# Substitutions in a nanobody modelled against a Micrococcaceae DUF4357 protein

The target was a DUF4357 domain-containing protein from Micrococcaceae.

Target sequence: MNESSPAKGTTYYFRHRSCEMEGRLVGEQMLVAARSSARAAARPGAPETILSRRDRLISDGVAEVLGDRFVLKQDHIFTGPGLAVDLMNGGHVREPLKLWRDADGTSLHDIRTNE

Starting nanobody, numbered sequentially along the chain: QVQLVESGGGLVQPGGSLRLSCAASGSISSINAMGWYRQAPGKQRELVAHITRLGFTNYADSVKGRFTISRDNAKNTVYLQMNSLKPEDTAVYYCNEAEIEWDGDFNFVVIGYRSWGQGTQVTVSS

Structure prediction before any mutation:
């Protein structure tokens, strides 16, 4: 069944624990909207690569820490929806494509497996 | 850290409207959720509405369809538009900064309160 594919402009939401993000697919990349945020403290045991990449986003002016929140200051394109979760959540999330959902609750995972 | 000041309260007749404002001393773009609460004499403080960073709103059943919460990040202000006011809406209205955690896409819980304003009185009487 090839009835559906992600439409350009479809908004997906990631709402998990302290993380609230809004994004759109751009090809395989994920454009995450400004004001998306999560707790500033990375999760316990987060890989150093996540920590350093978060620091890079801050040093590049893309993100900032305000109080105890890690906040995007501008729209930002991540290489993919999984990486966006890792960096914004400050740690790995199992099966993150199941948690990126549109307003109807349909996930990115559902779209890929709807055949 | 963020100081909150409510304004816009007053005396209004039943059926009337008021717009409350909650001005913040710093940027509200960092704030996880903002809320309005109210307390009538002799009663406990109760939720009126919340708004999250990205605009998700939640209302108490008693105000749905009559009240609207909104935020203007450029002005560092959260608003409560109150329409079709009734005598039972009489209370001191407080805004606050709340910390939330999502327990589902459309549900969250408040896990803490960080700041409260001093309150603004709303009185609905003929």
């Amino acid at each position: 069944m090839n009835e559906s594919s992600p439409a350009k402009g479809t908004t997906y939401y990631f709402r998990h624990r302290s993380c609230e993000m809004e994004g759109r697919l751009v090809g395989e990349q994920m454009l995450v909207a400004a004001r998306s945020s999560a707790r500033a403290a990375a999760r316990p045991g987060a890989p150093e690569t996540i920590l350093s990449r978060r620091d890079r986003l801050i040093s590049d002016g893309v993100a900032e820490v305000l109080g105890d929140r890690f906040v995007l200051k501008q729209d930002h394109i991540f290489t993919g929806p999984g990486l966006a979760v890792d960096l914004m959540n400050g740690g790995h999330v199992r099966e993150p494509l199941k948690l990126w959902r549109d307003a109807d609750g349909t996930s990115l995972h559902d779209i890929r497996t709807n055949e | 850290q963020v100081q909150l000041v409510e304004s816009g309260g007053g005396l209004v007749q039943p059926g009337g409207s008021l717009r409350l404002s909650c001005a913040a001393s710093g940027s509200i773009s960092s704030i996880n959720a903002m809320g309005w609460y109210r307390q009538a004499p002799g009663k406990q403080r109760e939720l009126v509405a919340h708004i999250t960073r990205l605009g998700f709103t939640n209302y108490a059943d008693s105000v749905k369809g009559r009240f609207t919460i909104s935020r203007d990040n450029a002005k560092n202000t959260v608003y409560l538009q109150m329409n079709s006011l009734k005598p039972e809406d009489t209370a001191v209205y407080y805004c606050n900064e709340a910390e939330i955690e999502w327990d589902g896409d459309f549900n969250f819980v408040v896990i803490g309160y960080r700041s409260w304003g001093q309150g603004t009185q709303v009185t609905v009487s003929s």

None of these binders was made or assayed, and all structures and binding effects are computed predictions.

1. The first mutant combined Asn32Tyr in the nanobody's CDR1 with Leu54Glu in CDR2. Asn32 had rested against target Arg69, and Leu54 against target Glu20, Met21, Arg35 and Ser36. Predicted binding was far weaker, and the starting design remained the parent sequence. No reliable complex emerged. A carboxylate beside Glu20 may have been repelled, although the bulkier tyrosine could also have been responsible.

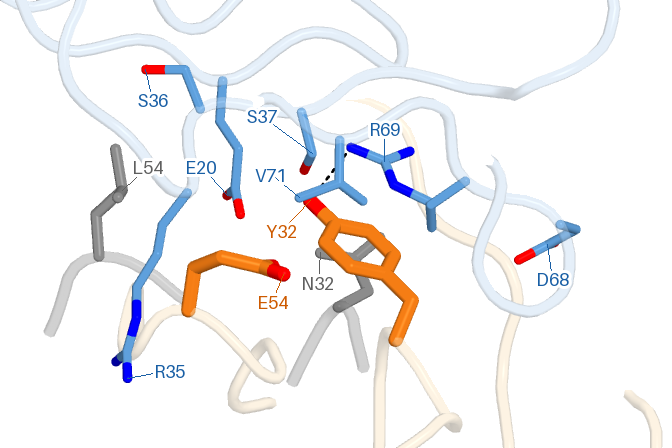
Leu54Glu and Asn32Tyr near target Glu20, Arg35, Ser36 and Arg69, with old side chains in gray, new ones in orange and target residues in blue. The close-ups each come from a single predicted structure, whose polar contacts are dashed; the text counts only contacts that most of the models share.

2. Leu54Gly was paired with Glu99Thr, replacing the same leucine and a CDR3 glutamate that formed a salt bridge with target Arg39 while lying near target Asp68. This mutant came out far behind in the prediction and was discarded. The model could not place it with confidence, perhaps because hydrophobic packing and an ion pair were removed together.

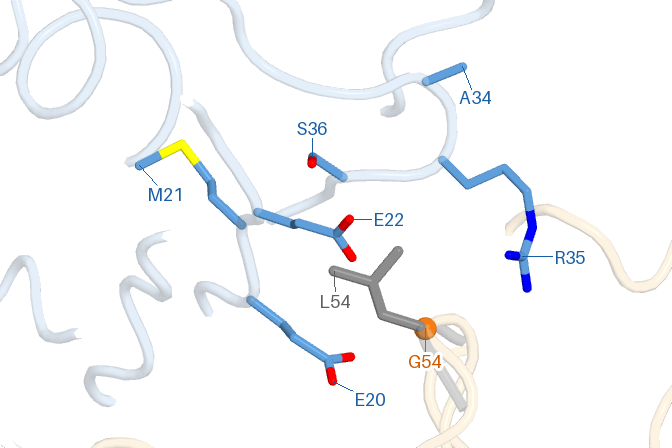
Leu54Gly, laid onto the parent's pose, beside target Glu20, Met21, Arg35 and Ser36.

3. Leu54Ile altered the residue lying on target Glu20, Met21, Arg35 and Ser36, while Arg114Lys in CDR3 replaced the salt-bridge partner of target Asp68. By the model, the mutant was much less likely to bind, and neither substitution was kept. Its docking was uncertain despite the conservative chemistry. Isoleucine branches closer to the backbone and may have fitted poorly, but its effect was not isolated.

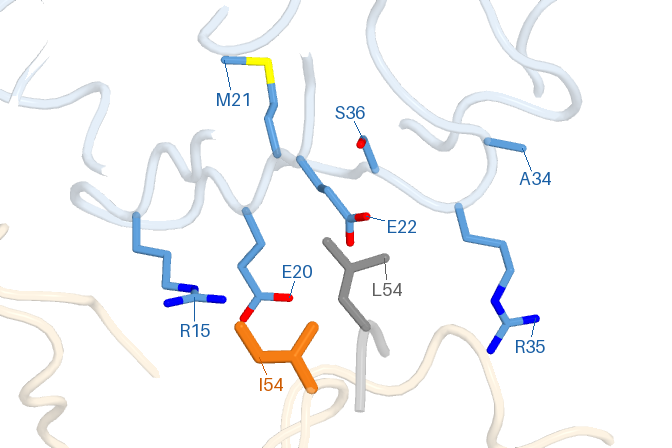
Leu54Ile among target Glu20, Met21, Glu22, Arg35 and Ser36.

4. Trp102Tyr and Asp105Ala both lay in CDR3. Trp102 had covered target Arg15, His16, Arg17 and Glu20, with a main-chain hydrogen bond to Arg17. Asp105 had made a backbone hydrogen bond to target Arg15 and a salt bridge with target Arg101. The pair was expected to hurt binding and was dropped. Tyr102 preserved the tryptophan's contacts and added a hydrogen bond to Glu20, whereas Ala105 kept only the backbone bond. Losing the Arg101 contact was a plausible, unproven cause.

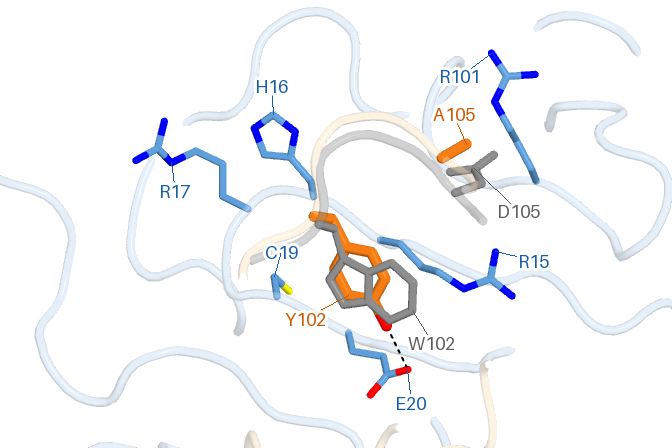
Trp102Tyr and Asp105Ala with target Arg15, His16, Arg17, Glu20 and Arg101.

5. Asp105Trp replaced that partner of target Arg101, and Phe106Arg replaced a neighbour that only grazed target Arg15 and Ala103. Predicted binding was stronger, making this mutant the parent sequence. Trp105 retained the backbone bond to Arg15 and lay against target Tyr13, Arg101 and Gly105. Arg106 hydrogen-bonded to the Ala103 backbone, though it approached the similarly charged Arg15. Broad aromatic packing may have outweighed the lost salt bridge, but either substitution could have contributed.

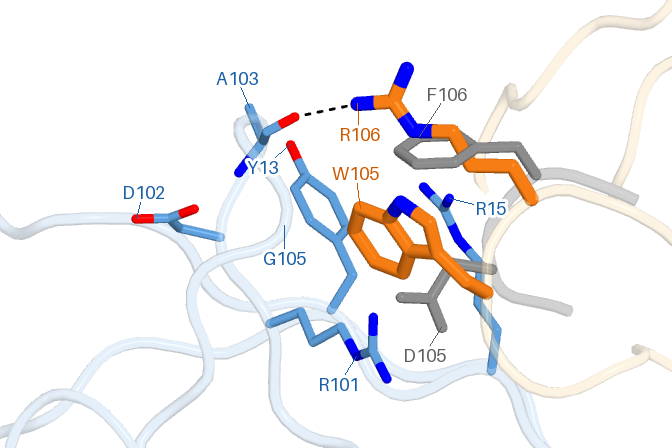
Asp105Trp and Phe106Arg near target Tyr13, Arg15, Arg101, Ala103 and Gly105.

6. Ile31Trp, at a CDR1 position with no persistent target contact, was combined with Leu54Ala, at the leucine lying between target Glu20 and Arg35. The mutant was inferior by the score and was set aside. Trp31 reached target Arg35, Ser37 and Val71, but Ala54 scarcely met Glu20, and the nanobody's Thr52 lost its hydrogen bond to that residue. The new packing apparently failed to compensate for the losses in CDR2.

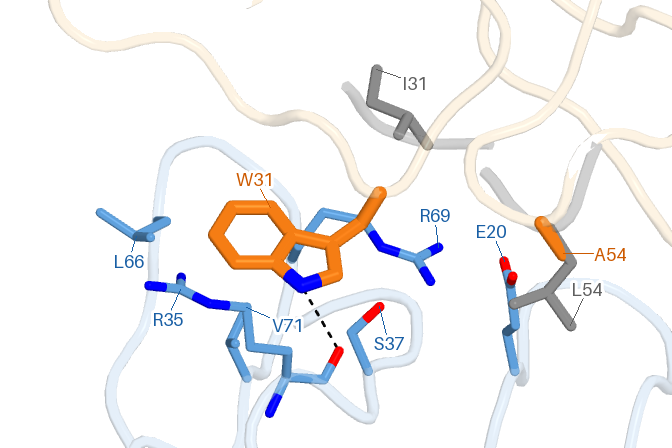
Ile31Trp and Leu54Ala, with the parent laid onto the new pose, near target Glu20, Arg35, Ser37 and Val71.

7. Ile100Thr changed a CDR3 residue that brushed target Arg17, and Trp105Phe reduced the ring lying on target Tyr13, Arg101 and Gly105. The prediction put this mutant far behind, leaving the parent sequence unchanged. No dependable binding mode was found. Phenylalanine may have covered too little of the patch, or threonine may have unsettled the loop.

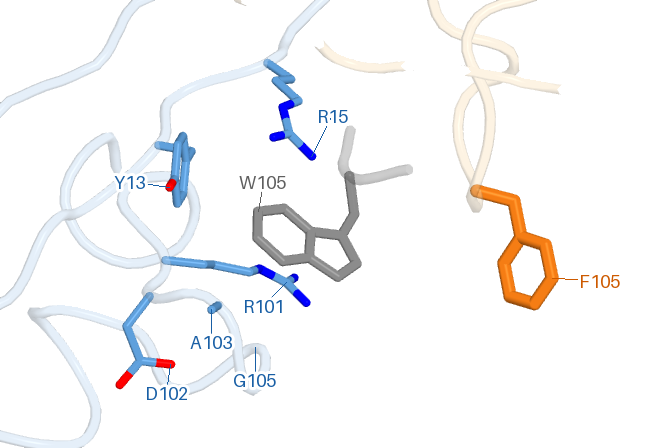
Trp105Phe, laid onto the parent's pose, with target Tyr13, Arg15, Arg101 and Gly105.

8. Trp105Gln, made alone, exchanged the indole on target Tyr13, Arg101 and Gly105 for a polar amide. Predicted binding became much weaker, so the tryptophan stayed. The model again settled on no convincing complex. This isolated substitution showed that Trp105 mattered in this parent, probably because its broad, flat ring suited the tyrosine and arginine opposite.

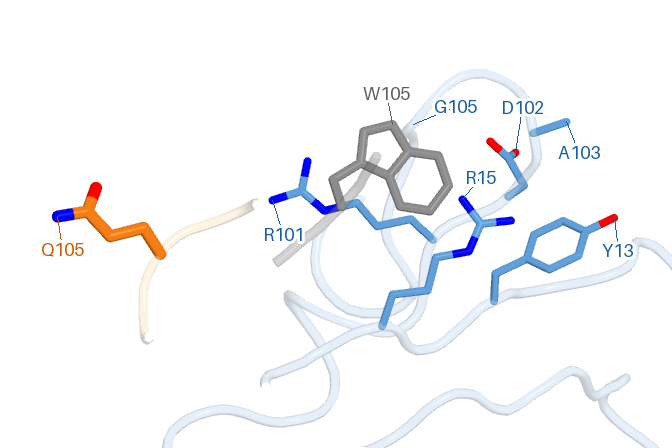
Trp105Gln, laid onto the parent's pose, facing target Tyr13, Arg15, Arg101 and Gly105.

9. Ser27Trp enlarged a CDR1 residue that had no lasting target contact, while Arg114Lys again altered the partner of target Asp68. The model judged the mutant less likely to bind, and it was not retained. Trp27 reached target Leu66, Lys114 maintained the salt bridge, and Trp105 gained packing on target Arg15. These contacts did not explain the decline.

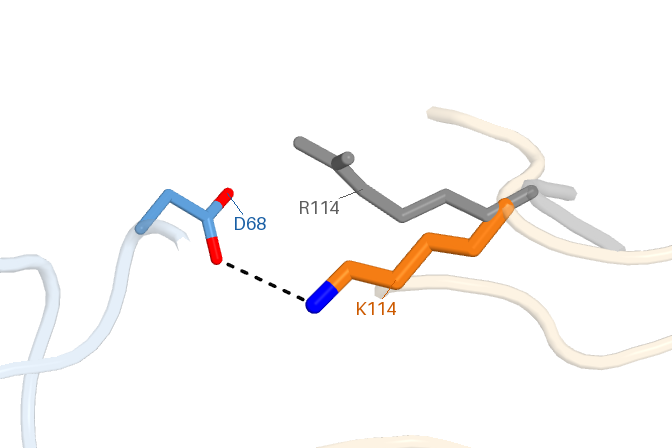
Arg114Lys opposite target Asp68.

10. Asn107Ser shortened a CDR3 residue that did not consistently touch the target. It came out ahead in the prediction and entered the parent sequence. Ser107 made no regular contact either, and the only additions were like-charge approaches of the nanobody's Arg53 and Arg71 to target Arg35. The contacts thus left the gain unexplained, although an effect on loop shape was possible.

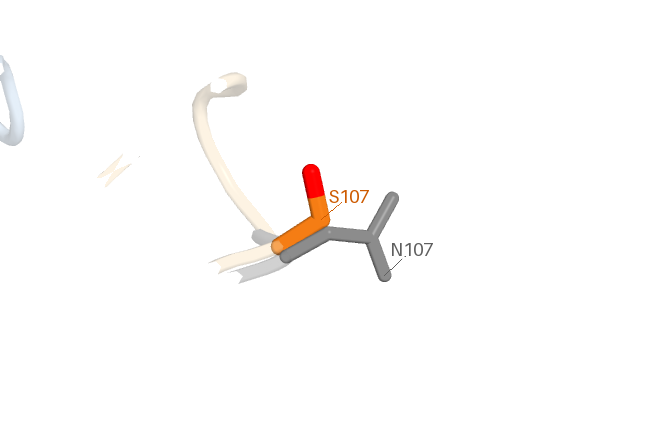
Asn107Ser, with no target residue close enough to be drawn.

11. Asn32Val placed a branched hydrophobic side chain where asparagine had leaned on target Arg69. The mutant was greatly inferior by the score, and Asn32 was kept. Val32 made no stable contact. The nanobody's Arg53 also slipped from target Val71 and its Leu54 from target Ser36, although Glu99 regained a salt bridge with target Arg39. Asparagine may have helped to position the neighbouring CDR2.

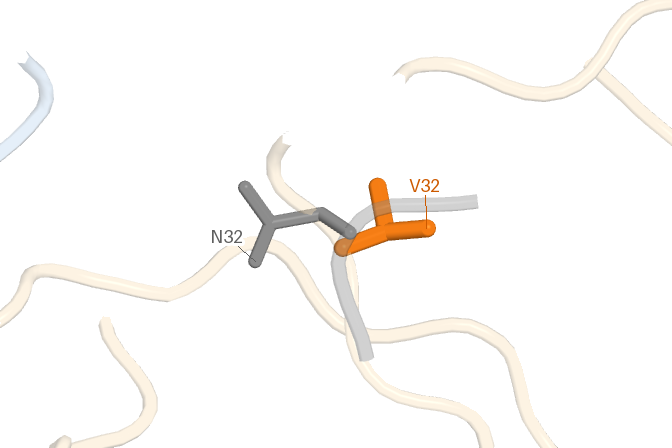
Asn32Val, with the parent laid onto the new pose and no target residue near enough to be drawn.

12. Glu101Asp removed one methylene from the CDR3 residue that lay on target Arg17 and formed a salt bridge with target Arg39. It was expected to hurt binding severely and was rejected. Asp101 kept both interactions, but the nanobody's Asn32, Thr52 and Arg53 lost contacts with target Arg69, Glu20 and Val71, respectively. Arg53 and Trp102 formed new bonds to Glu20. The shorter acid may have pulled the nanobody into a less favourable position.

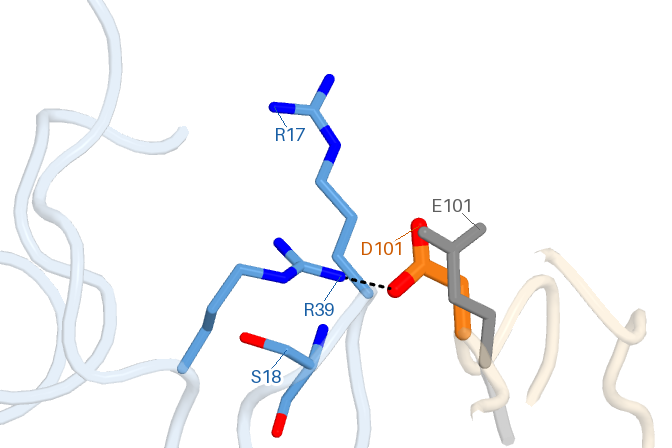
Glu101Asp beside target Arg17, Ser18 and Arg39.

13. Arg114Leu put an uncharged residue in place of the arginine paired with target Asp68. Predicted binding was essentially unchanged, and the parent sequence was retained. Leu114 did not engage the target, while Glu99 recovered its salt bridge with target Arg39 and Arg53 lost a hydrogen bond to the backbone of target Arg35. The Asp68 pairing therefore seemed dispensable or readily offset.

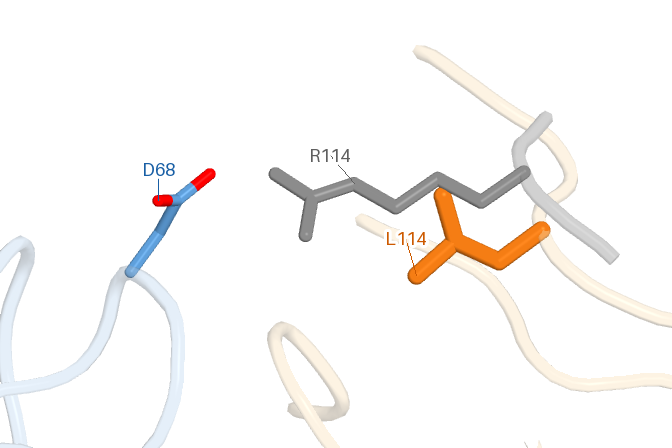
Arg114Leu near target Asp68.

14. Arg53Ile and Leu54Phe changed adjacent CDR2 residues. Arg53 had hydrogen-bonded to target Arg35 and Ser37 and touched Val71, while holding its positive charge near Arg35. Leu54 had contacted target Glu20, Met21, Glu22, Arg35 and Ser36. The mutant was more likely to bind, by the model, and became the parent sequence. Ile53 lay against Glu20 and Arg35, Phe54 extended the leucine's packing to target Tyr13 and Ala33, and the nanobody's Ile28 gained a backbone hydrogen bond to Arg35. Reduced repulsion and fuller packing were both plausible reasons, and could not be separated.

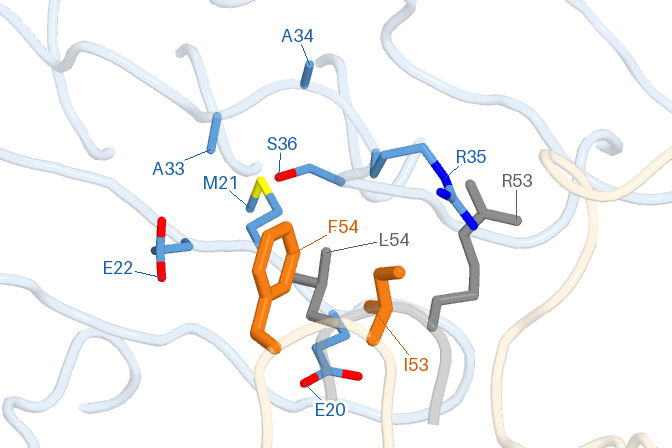
Leu54Phe and Arg53Ile against target Glu20, Met21, Glu22, Ala33, Arg35 and Ser36.

15. Ser29Lys affected a CDR1 residue in marginal contact with target Arg35, Glu64, Leu66 and Val71, and Glu101Ser replaced the acid engaging target Arg17 and Arg39. Predicted binding was far weaker, and both substitutions were abandoned. The complex could not be modelled reliably. Serine could neither match glutamate's reach nor supply its charge, and a lysine near Arg35 may have added repulsion.

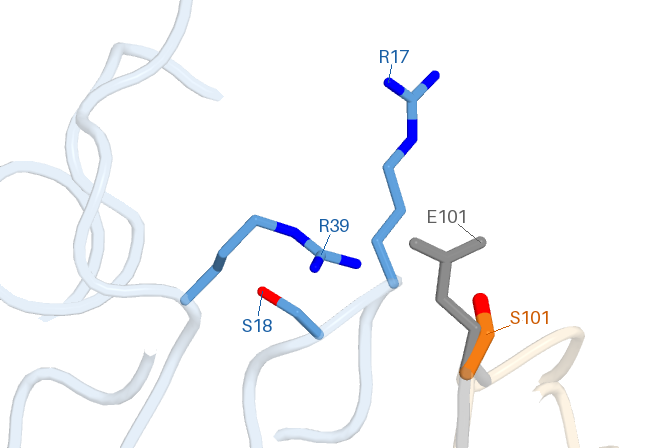
Glu101Ser, laid onto the parent's pose, near target Arg17, Ser18 and Arg39.

16. Ile53Thr and Trp105Glu made two hydrophobic positions polar. Ile53 had touched target Glu20 and Arg35, and Trp105 had covered target Tyr13, Arg15, Arg101 and Gly105. The mutant fell behind in the prediction and was not adopted. Thr53 still touched Arg35 and made a backbone hydrogen bond to Glu20, but Ile28 lost its bond to Arg35. Glu105 formed a salt bridge with Arg101 and lost the other contacts, suggesting that an ion pair was a poor exchange for the indole, although Thr53 may have shared responsibility.

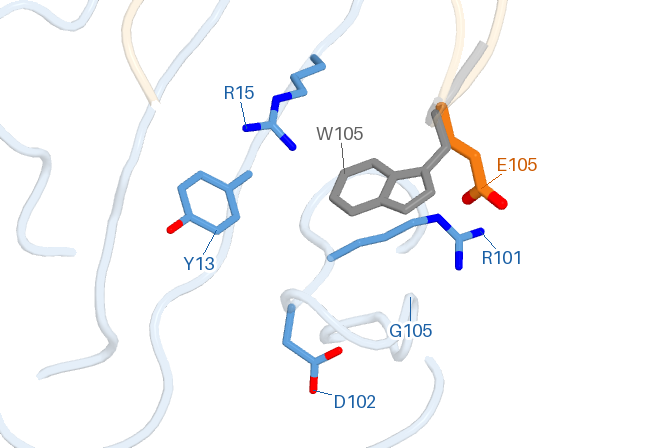
Trp105Glu with target Tyr13, Arg15, Arg101 and Gly105.

The best design was mutant 14, which carried Arg53Ile, Leu54Phe, Asp105Trp, Phe106Arg and Asn107Ser. Its interface was modelled with confidence, and its predicted binding was much stronger than that of the starting nanobody.

Final sequence: QVQLVESGGGLVQPGGSLRLSCAASGSISSINAMGWYRQAPGKQRELVAHITIFGFTNYADSVKGRFTISRDNAKNTVYLQMNSLKPEDTAVYYCNEAEIEWDGWRSFVVIGYRSWGQGTQVTVSS

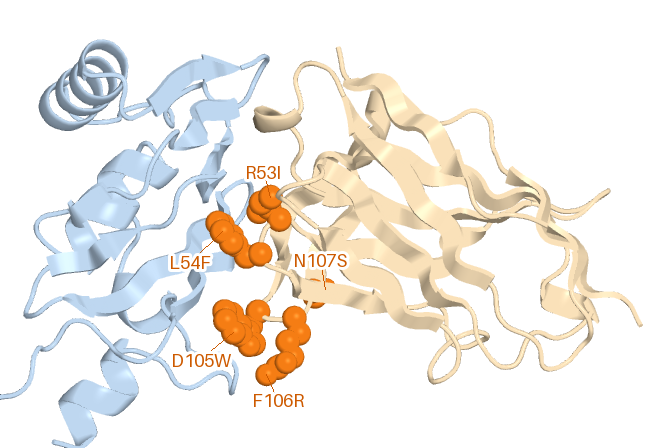
The whole final complex, with the target in pale blue, the nanobody in pale orange and the side chains that differ from the start as orange spheres.

Against this arginine-rich surface, the predictions favoured large hydrophobic side chains supported by a few precisely placed polar groups. In CDR2, they favoured Ile53 and Phe54 together over target Glu20 to Glu22, Arg35 and Ser36, with Thr52 hydrogen-bonded to Glu20 and Phe56 on Arg15. In CDR3, Trp102 lay along target Arg15 to Arg17, Trp105 covered target Tyr13, Arg15, Arg101 and Gly105, and Glu101 supplied an acid of suitable length for target Arg39. Asn32 was preferred opposite target Arg69, and Ser107 helped without direct contact, whereas the charge at position 114 appeared optional.

The clearest substitutions to avoid, each predicted to be very costly on its own, were Asn32Val, Glu101Asp and Trp105Gln. Small, acidic or β-branched residues at position 54 also fared poorly in the model, though always alongside another substitution, as did tryptophans added to CDR1.